# Shaping an antibody Fv against a Saezia sanguinis glutaredoxin domain-containing protein

The starting design is a 223-residue antibody Fv with no well-defined placement on its target, a glutaredoxin domain-containing protein from Saezia sanguinis. All structures and outcomes described here are computed estimates, not measurements.

Target: MKLLGQTPPQQIRRFKNTWLYPSASKITITTNQMKKLIIIAVIAFCGYLAYQEYTEKPPVYTGAPYIHVYGRTNCSYTRQMMQYLQTQGTPFSFYSVDNASTADRLHTNMRAAGLNTRSYYLPVVDVSGQISIRPDPKTVSADYYR

Starting design: VH: QVQLQESGPGLVAPSQSLSITCTVSGFSLDDYSVNWVRQPPGKGLEWLGMISSEGITRYNSALKSRLSISKDNSKSQVFLKMNSLHTDDTARYYCARLDISFNAYWGQGTTLTVSS VL: DIVLTQSPASLSASVGETVTITCRASGNIYGFLAWYQQKQGKSPQLLVYYASDLADGVPSRFSGSGSGTQYSLKINSLQPDDFGSYYCQHLLRTPLTFGGGTKLEIK

A model of the two together, with the target as the first chain:
Amino acid sequence: MKLLGQTPPQQIRRFKNTWLYPSASKITITTNQMKKLIIIAVIAFCGYLAYQEYTEKPPVYTGAPYIHVYGRTNCSYTRQMMQYLQTQGTPFSFYSVDNASTADRLHTNMRAAGLNTRSYYLPVVDVSGQISIRPDPKTVSADYYR
Amino acid sequence: QVQLQESGPGLVAPSQSLSITCTVSGFSLDDYSVNWVRQPPGKGLEWLGMISSEGITRYNSALKSRLSISKDNSKSQVFLKMNSLHTDDTARYYCARLDISFNAYWGQGTTLTVSS
Amino acid sequence: DIVLTQSPASLSASVGETVTITCRASGNIYGFLAWYQQKQGKSPQLLVYYASDLADGVPSRFSGSGSGTQYSLKINSLQPDDFGSYYCQHLLRTPLTFGGGTKLEIK
Repeated sequence: MKLLGQTPPQQIRRFKNTWLYPSASKITITTNQMKKLIIIAVIAFCGYLAYQEYTEKPPVYTGAPYIHVYGRTNCSYTRQMMQYLQTQGTPFSFYSVDNASTADRLHTNMRAAGLNTRSYYLPVVDVSGQISIRPDPKTVSADYYR
Repeated sequence: QVQLQESGPGLVAPSQSLSITCTVSGFSLDDYSVNWVRQPPGKGLEWLGMISSEGITRYNSALKSRLSISKDNSKSQVFLKMNSLHTDDTARYYCARLDISFNAYWGQGTTLTVSS
Repeated sequence: DIVLTQSPASLSASVGETVTITCRASGNIYGFLAWYQQKQGKSPQLLVYYASDLADGVPSRFSGSGSGTQYSLKINSLQPDDFGSYYCQHLLRTPLTFGGGTKLEIK
């Protein structure tokens, strides 16, 4: 059995060619010691999986590019975003956050992206699956064409 | 001062191609989009297309197959090309800088007549 | 494409009268609407942007209003210089279509 991912090289002493052997309990390892080793291995493996999922980048959107602008028309930042995109001829769709089903869909997507849905500035902009709160309009347009 | 000026051939035969140049001054094509609009005699305004500051083009869908817009920022020029001309393409052609929040600037326009 | 329906197509009025021109959009344009004045033989000139904001140098007797799909241009106390053609244009997204125009003539 190879639970020791770390064969301890420091247990190899430089005195002649004699290896130092761990003493005791090699054949007498109890069921409780085996359970502890298994539990540690499961925790380490679960931690590795959680770490891997935490560091794994979100799936890249591969469909046709899009921009969805979420906001209110009486919000100056929302107007500035839409004005910039219009001036550049960059296609976008506007959705009002005062529509309950729109807000629910937006909040679901924001939570999946790790964003705060209780209080946030407008506009919220989704560029081909990448959601940002009050982003720079130049960046939004550039990301559409990336 | 912001100025736009169109220049074109004036008279072109049917089935030929149109090339109109918009020369701009008082602003940089690196910073602003330019739009093309036409107006047939006695009729309304028709948006043809635009080229953005970053070189993105958009066209009127009914005319897209015949239109091409390009620019040369170093010469402060925007070009409109239209292929396969019909007599219905007879119009005054404008270039314009259309800012939705502030000012709009129009050239004086150049008249194109499509006739044999 | 968003279609703008402008009415009336023509209008006769006397100096000193108040007139209203309407522009109806086939879909919500969120106030991204401009009004232009065009005099015979001249280029269009901006009067109103963002539905209700007056362009620089435009007299206060001009006013724009509206939201959603319904927009209006009102001209109070007509002056001789106000006669000509008027166009609305939406600026929400390409194609940036125009209304059919309104010719304002002296009665």

Numbering runs sequentially along each chain, and antibody residues are marked heavy or light. Each step mutates the current lead, initially the starting design.

## Step 1: heavy I56L

Heavy I56L moves a side-chain branch in CDR-H2. With the Fv unplaced, the isoleucine has no assignable partner. The variant is a poorer predicted binder. It also fails to settle, so contacts cannot explain the difference.

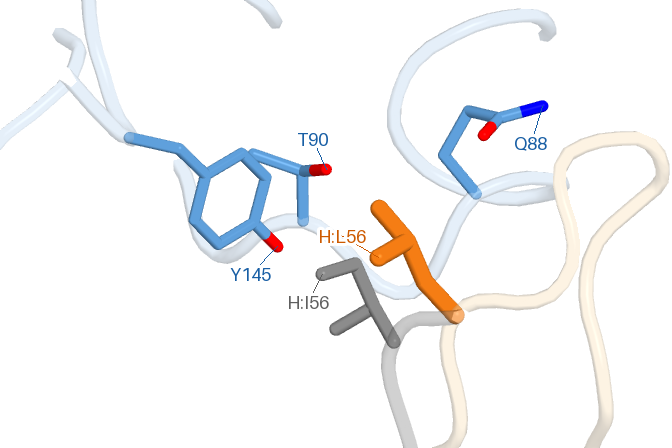
Heavy I56L, with the old side chain gray, the new one orange, and target Q88, T90 and Y145 blue. Only one of the repeated predictions is pictured each time, with dashes for its possible hydrogen bonds; the text goes by what most predictions agree on, which may be fewer bonds.

## Step 2: light F32W

Light F32W enlarges a CDR-L1 aromatic whose contacts are likewise unknown. The modelled interaction gets weaker. No reliable pose emerges, and blaming the bulkier ring would be only a guess.

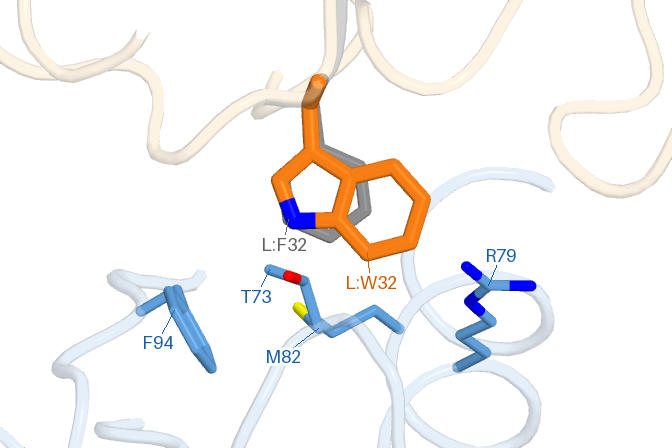
Light F32W with target T73, R79, M82 and F94, the old binder superposed on the new pose.

## Step 3: heavy E54A/S101P

Heavy E54A/S101P removes a charge from CDR-H2 and constrains the backbone of CDR-H3. Neither original residue has a defined partner. The pair is predicted to be damaging. Placement remains uncertain, and either mutation could be responsible.

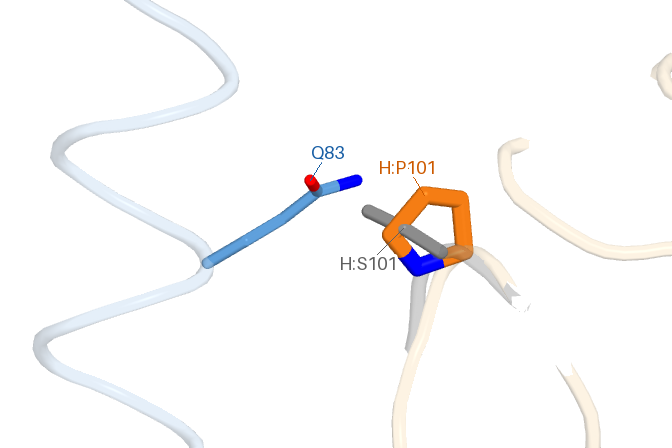
Heavy S101P with target Q83.

## Step 4: heavy I56Y and light F32T

Heavy I56Y adds a ring to CDR-H2, while light F32T takes one from CDR-L1, again without known starting contacts. This makes a poorer predicted binder. The complex stays too ill-defined to suggest why.

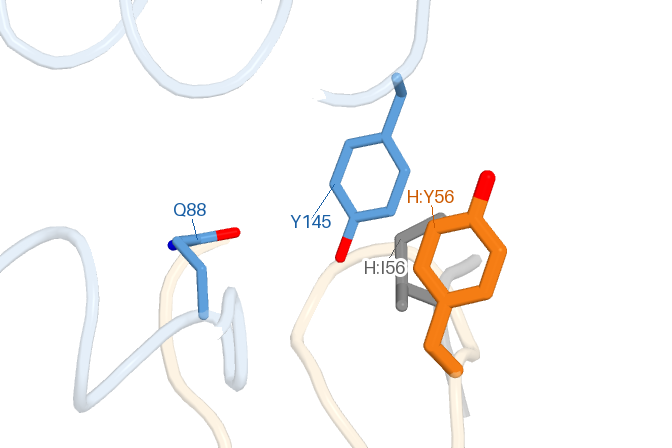
Heavy I56Y with target Q88 and Y145.

## Step 5: heavy S33H/E54K

Heavy S33H/E54K puts an imidazole in CDR-H1 and reverses a CDR-H2 charge, at positions with no established partners. The modelled interaction weakens. There is still no dependable interface from which to infer a cause.

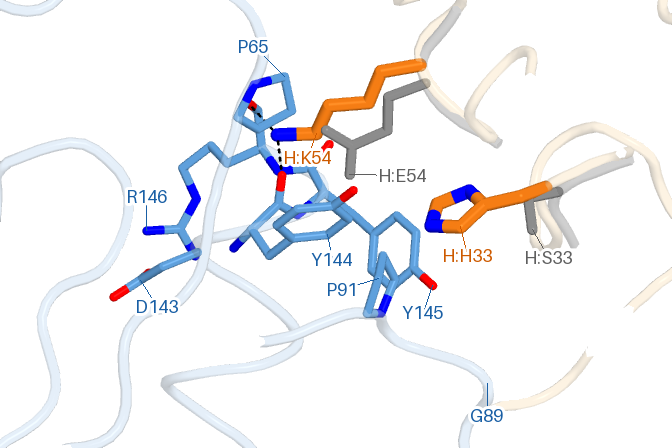
Heavy S33H/E54K with target P65, G89, P91 and D143 to R146, the old binder superposed on the new pose.

## Step 6: heavy S52Y

Heavy S52Y replaces a small CDR-H2 side chain, its contacts undetermined, with a large phenolic one. The mutation is predicted to be damaging. The Fv remains unsettled, leaving the reason open, and the starting design is still the current lead.

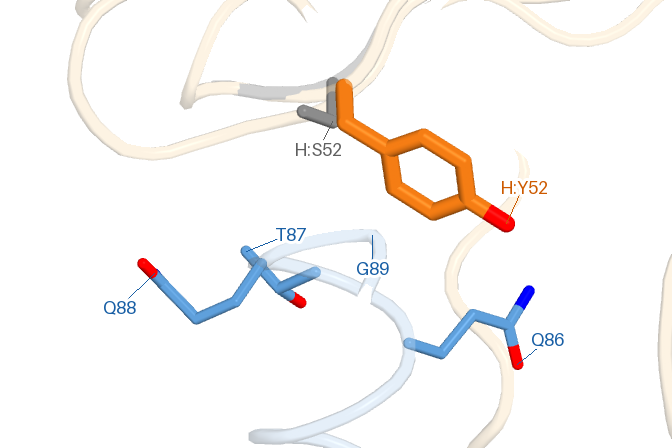
Heavy S52Y with target Q86, T87, Q88 and G89, the old binder superposed on the new pose.

## Step 7: heavy I100S and light R93E

Heavy I100S makes a CDR-H3 residue small and polar, and light R93E reverses a charge in CDR-L3. Neither old residue has assignable contacts. The modelled interaction gets far stronger, and this variant becomes the current lead.

The Fv now adopts a defined pose. Heavy S100 rests against target Q83, on a helix, while light E93 grazes target F92. Serine may suit this polar helix face better than isoleucine does, but the charge reversal could matter too, and their contributions cannot be separated.

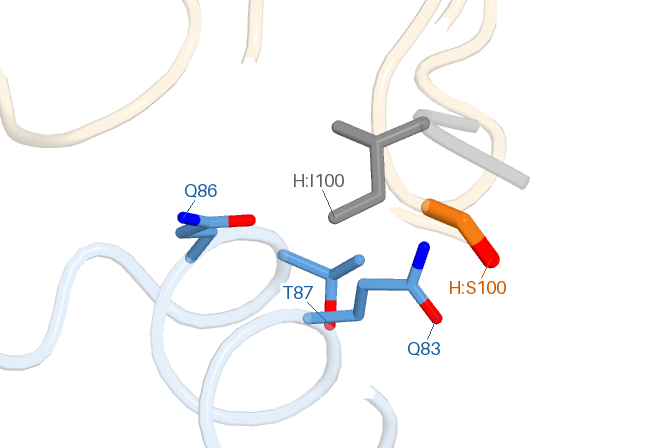
Heavy I100S with target Q83, Q86 and T87.

## Step 8: heavy D30T/S101D/F102G

Heavy D30T/S101D/F102G alters CDR-H1 and CDR-H3. Heavy S101 hydrogen-bonds to target Q83, whereas heavy D30 and F102 make no persistent contact. The result is a poorer predicted binder.

None of the new residues engages the target steadily, and the interface shifts. The hydrogen bond to target Q88 passes from heavy S52 to the heavy S53 backbone, light L91 and L96 replace light F32 against target Q86, and heavy L98 leaves target T87. Losing the bond to target Q83 is a plausible cause.

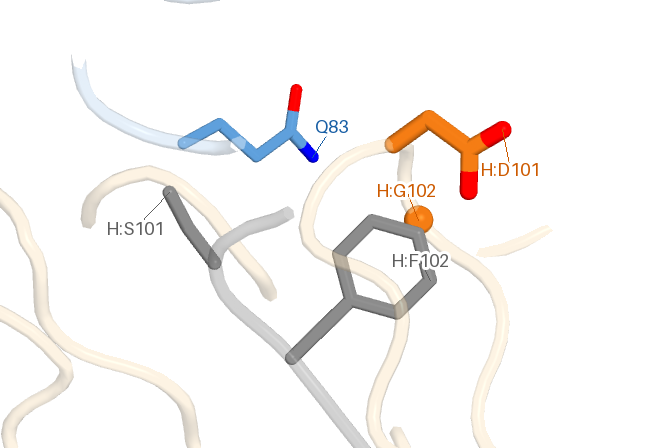
Heavy S101D/F102G with target Q83, the old binder superposed on the new pose.

## Step 9: heavy S101D

Heavy S101D alone replaces the serine that bonds to target Q83. It is predicted to be severely damaging, and the defined pose disappears. Aspartate's side chain cannot donate a hydrogen bond as serine's does, and its charge may be costly to bury against the helix.

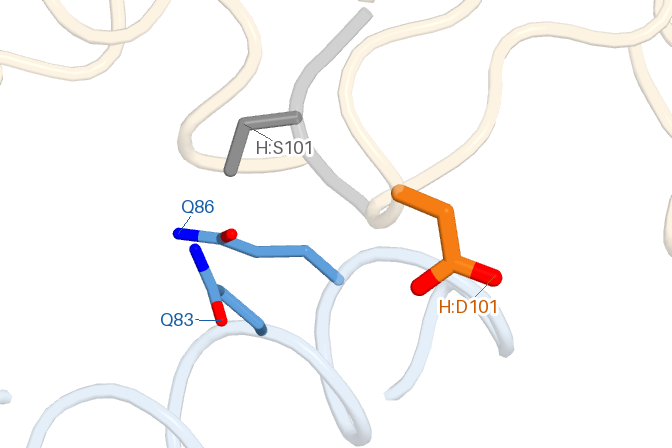
Heavy S101D with target Q83 and Q86, the variant overlaid on the earlier pose.

## Step 10: heavy D30T/S101D

Heavy D30T/S101D changes the same partner of target Q83 along with a CDR-H1 aspartate that lacks steady contacts. The modelled interaction gets much weaker, and the Fv again loses its placement. Step 8 differs only by heavy F102G and suffers less, which suggests that the glycine helps the loop accommodate heavy D101.

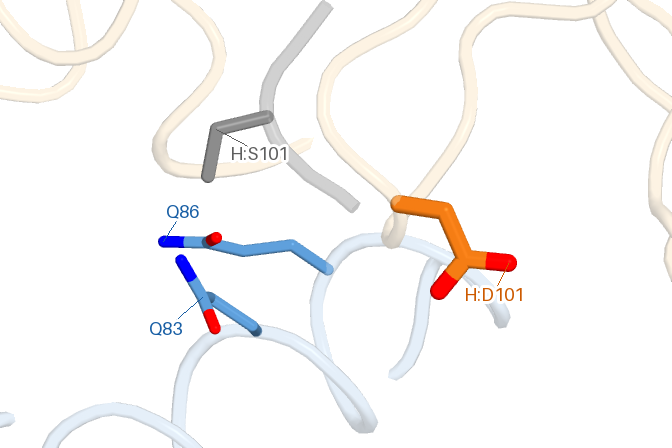
Heavy S101D with target Q83 and Q86, this variant overlaid on the earlier pose.

## Step 11: heavy S101D/N103K

Heavy S101D/N103K introduces opposite charges into CDR-H3, replacing the serine bonded to target Q83 and an asparagine with no lasting target contact. This is a far poorer predicted binder, with no reliable pose. Restoring the loop's net charge brings no rescue, so the trouble with heavy D101 is probably local.

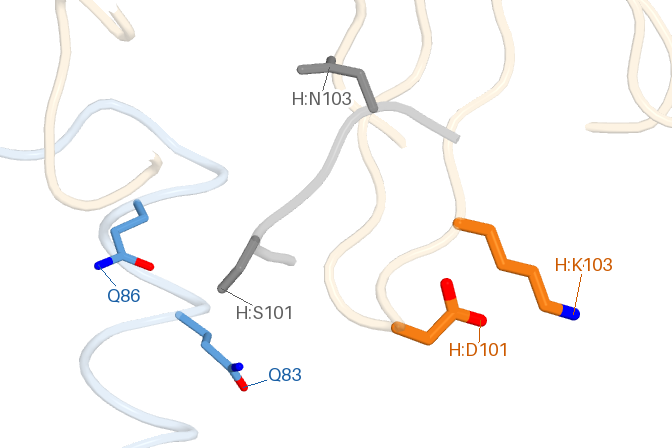
Heavy S101D/N103K with target Q83 and Q86, the variant overlaid on the earlier pose.

## Step 12: heavy F102G/A104M and light G31K

Heavy F102G/A104M in CDR-H3 and light G31K in CDR-L1 all replace residues without steady target contacts. The combination is predicted to be highly advantageous and becomes the current lead.

Heavy G102 just brushes target Q83, while heavy M104 and light K31 find no stable partner. Next door, however, heavy S101 gains a backbone hydrogen bond to target Q83. Glycine may let the loop settle against the helix, consistent with steps 8 and 10, although this gain cannot be assigned to any one mutation.

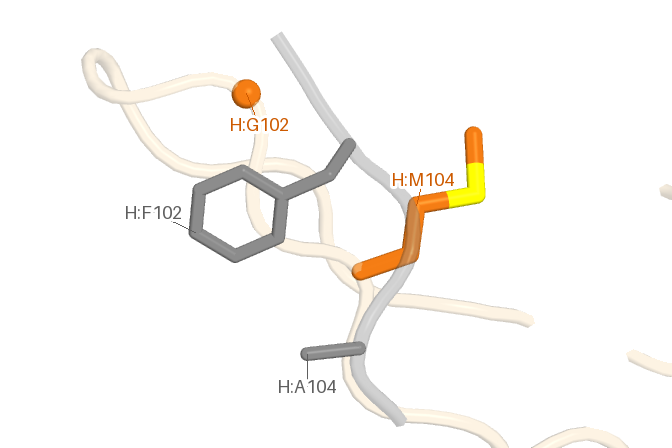
Heavy F102G/A104M, with no target residue near enough to draw.

## Step 13: heavy E54L and light F32Y/L92F

Heavy E54L comes with light F32Y/L92F. Heavy E54 forms a salt bridge with target K138, and light F32 lies against target M82, Q83 and Q86. Light L92, in CDR-L3, contacts target F92 and bonds through its backbone to target Q86. The modelled interaction becomes far weaker.

Heavy L54 only skims target Q88 and S141. Both new light residues keep their predecessors' contacts, and light Y32 even adds a hydrogen bond to the target R79 backbone. Elsewhere, light L91 loses its backbone bond to target Q86, and the heavy S53 backbone bonds to target Q88 as heavy S52 lets go. The missing salt bridge is a likely contributor, though the larger light side chains may also disturb the fit.

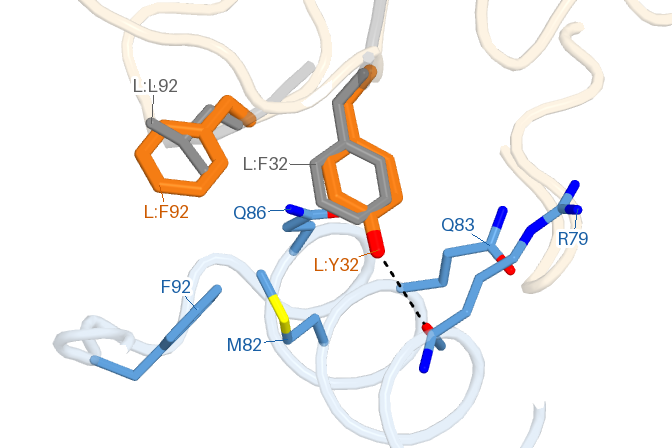
Light F32Y/L92F with target R79, M82, Q83, Q86 and F92.

## Step 14: heavy S52Y/S53Y

Heavy S52Y/S53Y replaces adjacent CDR-H2 serines that both hydrogen-bond to target Q88, with heavy S52 also nestling against it. The variant is a much poorer predicted binder and has no settled pose. Tyrosine retains a hydroxyl but carries it on a long, rigid ring, probably too bulky for this close approach.

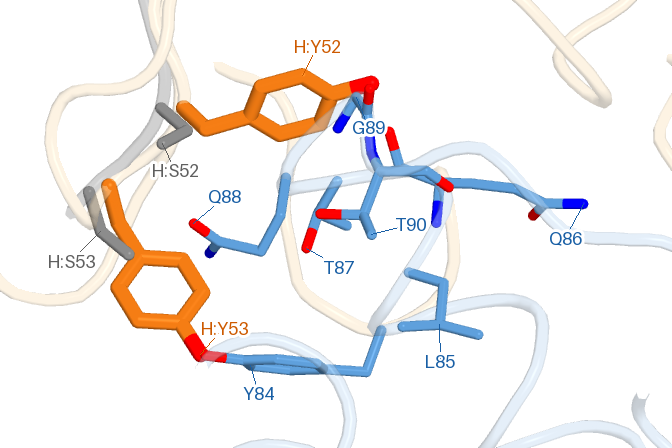
Heavy S52Y/S53Y with target Y84 through T90, the variant overlaid on the earlier pose.

## Step 15: heavy N103K

Heavy N103K adds a positive charge to CDR-H3, where the asparagine has no persistent target partner. It gives a better predicted binder and is carried forward. The lysine makes no steady contact either, so direct contacts do not explain the gain. Although the surrounding loop has changed, the result supports heavy S101D as the main liability in step 11.

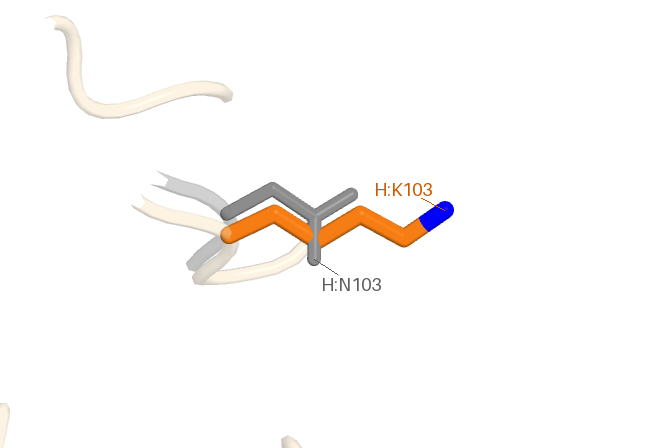
Heavy N103K, with no target residue near enough to draw.

## The final design

The best design overall comes from step 15 and carries heavy I100S/F102G/N103K/A104M and light G31K/R93E. It is a far better predicted binder than the start, with a confidently modelled interface.

Final design: VH: QVQLQESGPGLVAPSQSLSITCTVSGFSLDDYSVNWVRQPPGKGLEWLGMISSEGITRYNSALKSRLSISKDNSKSQVFLKMNSLHTDDTARYYCARLDSSGKMYWGQGTTLTVSS VL: DIVLTQSPASLSASVGETVTITCRASGNIYKFLAWYQQKQGKSPQLLVYYASDLADGVPSRFSGSGSGTQYSLKINSLQPDDFGSYYCQHLLETPLTFGGGTKLEIK

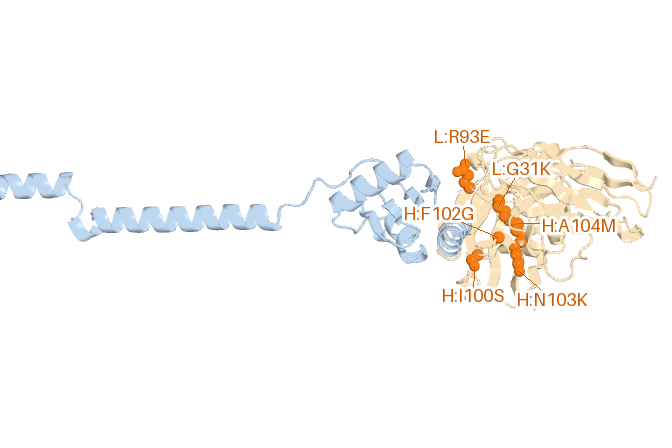
The final complex, with the target pale blue, the binder pale orange and side chains that differ from the start as orange spheres.

## What this target wants

The modelled interface centres on the target helix spanning R79 to Q88 and the loop after it. Its main contacts all come from residues present at the start, so the retained mutations may work by letting those residues engage.

On the heavy chain, the predictions favor small polar residues near the helix. Heavy S33 bonds to the target T87 backbone, heavy S52 and S53 to target Q88, and the heavy S101 backbone to target Q83. Hydrophobic side chains surround these bonds, with heavy M50 against target Q88 and G89, heavy I56 against target Y145, and heavy L98 against target T87. Acidic heavy E54 pairs with target K138, while heavy R58 bonds to target Y145 and the G89 backbone.

On the light chain, the favored design relies on aromatics: light Y30 against target T73 and F94, light F32 against target M82, Q83 and Q86, and light Y50 against target R79. Light D53 forms a salt bridge with that arginine, and the backbones of light L91 and L92 hold target Q86.

The predictions disfavor aspartate at heavy 101 and tyrosines in place of the heavy 52 and 53 pair. Less directly, since the evidence comes from combined mutations, they favor keeping the heavy E54 salt bridge and flanking heavy S101 with small residues. In that setting, they also prefer lysine to asparagine at heavy 103.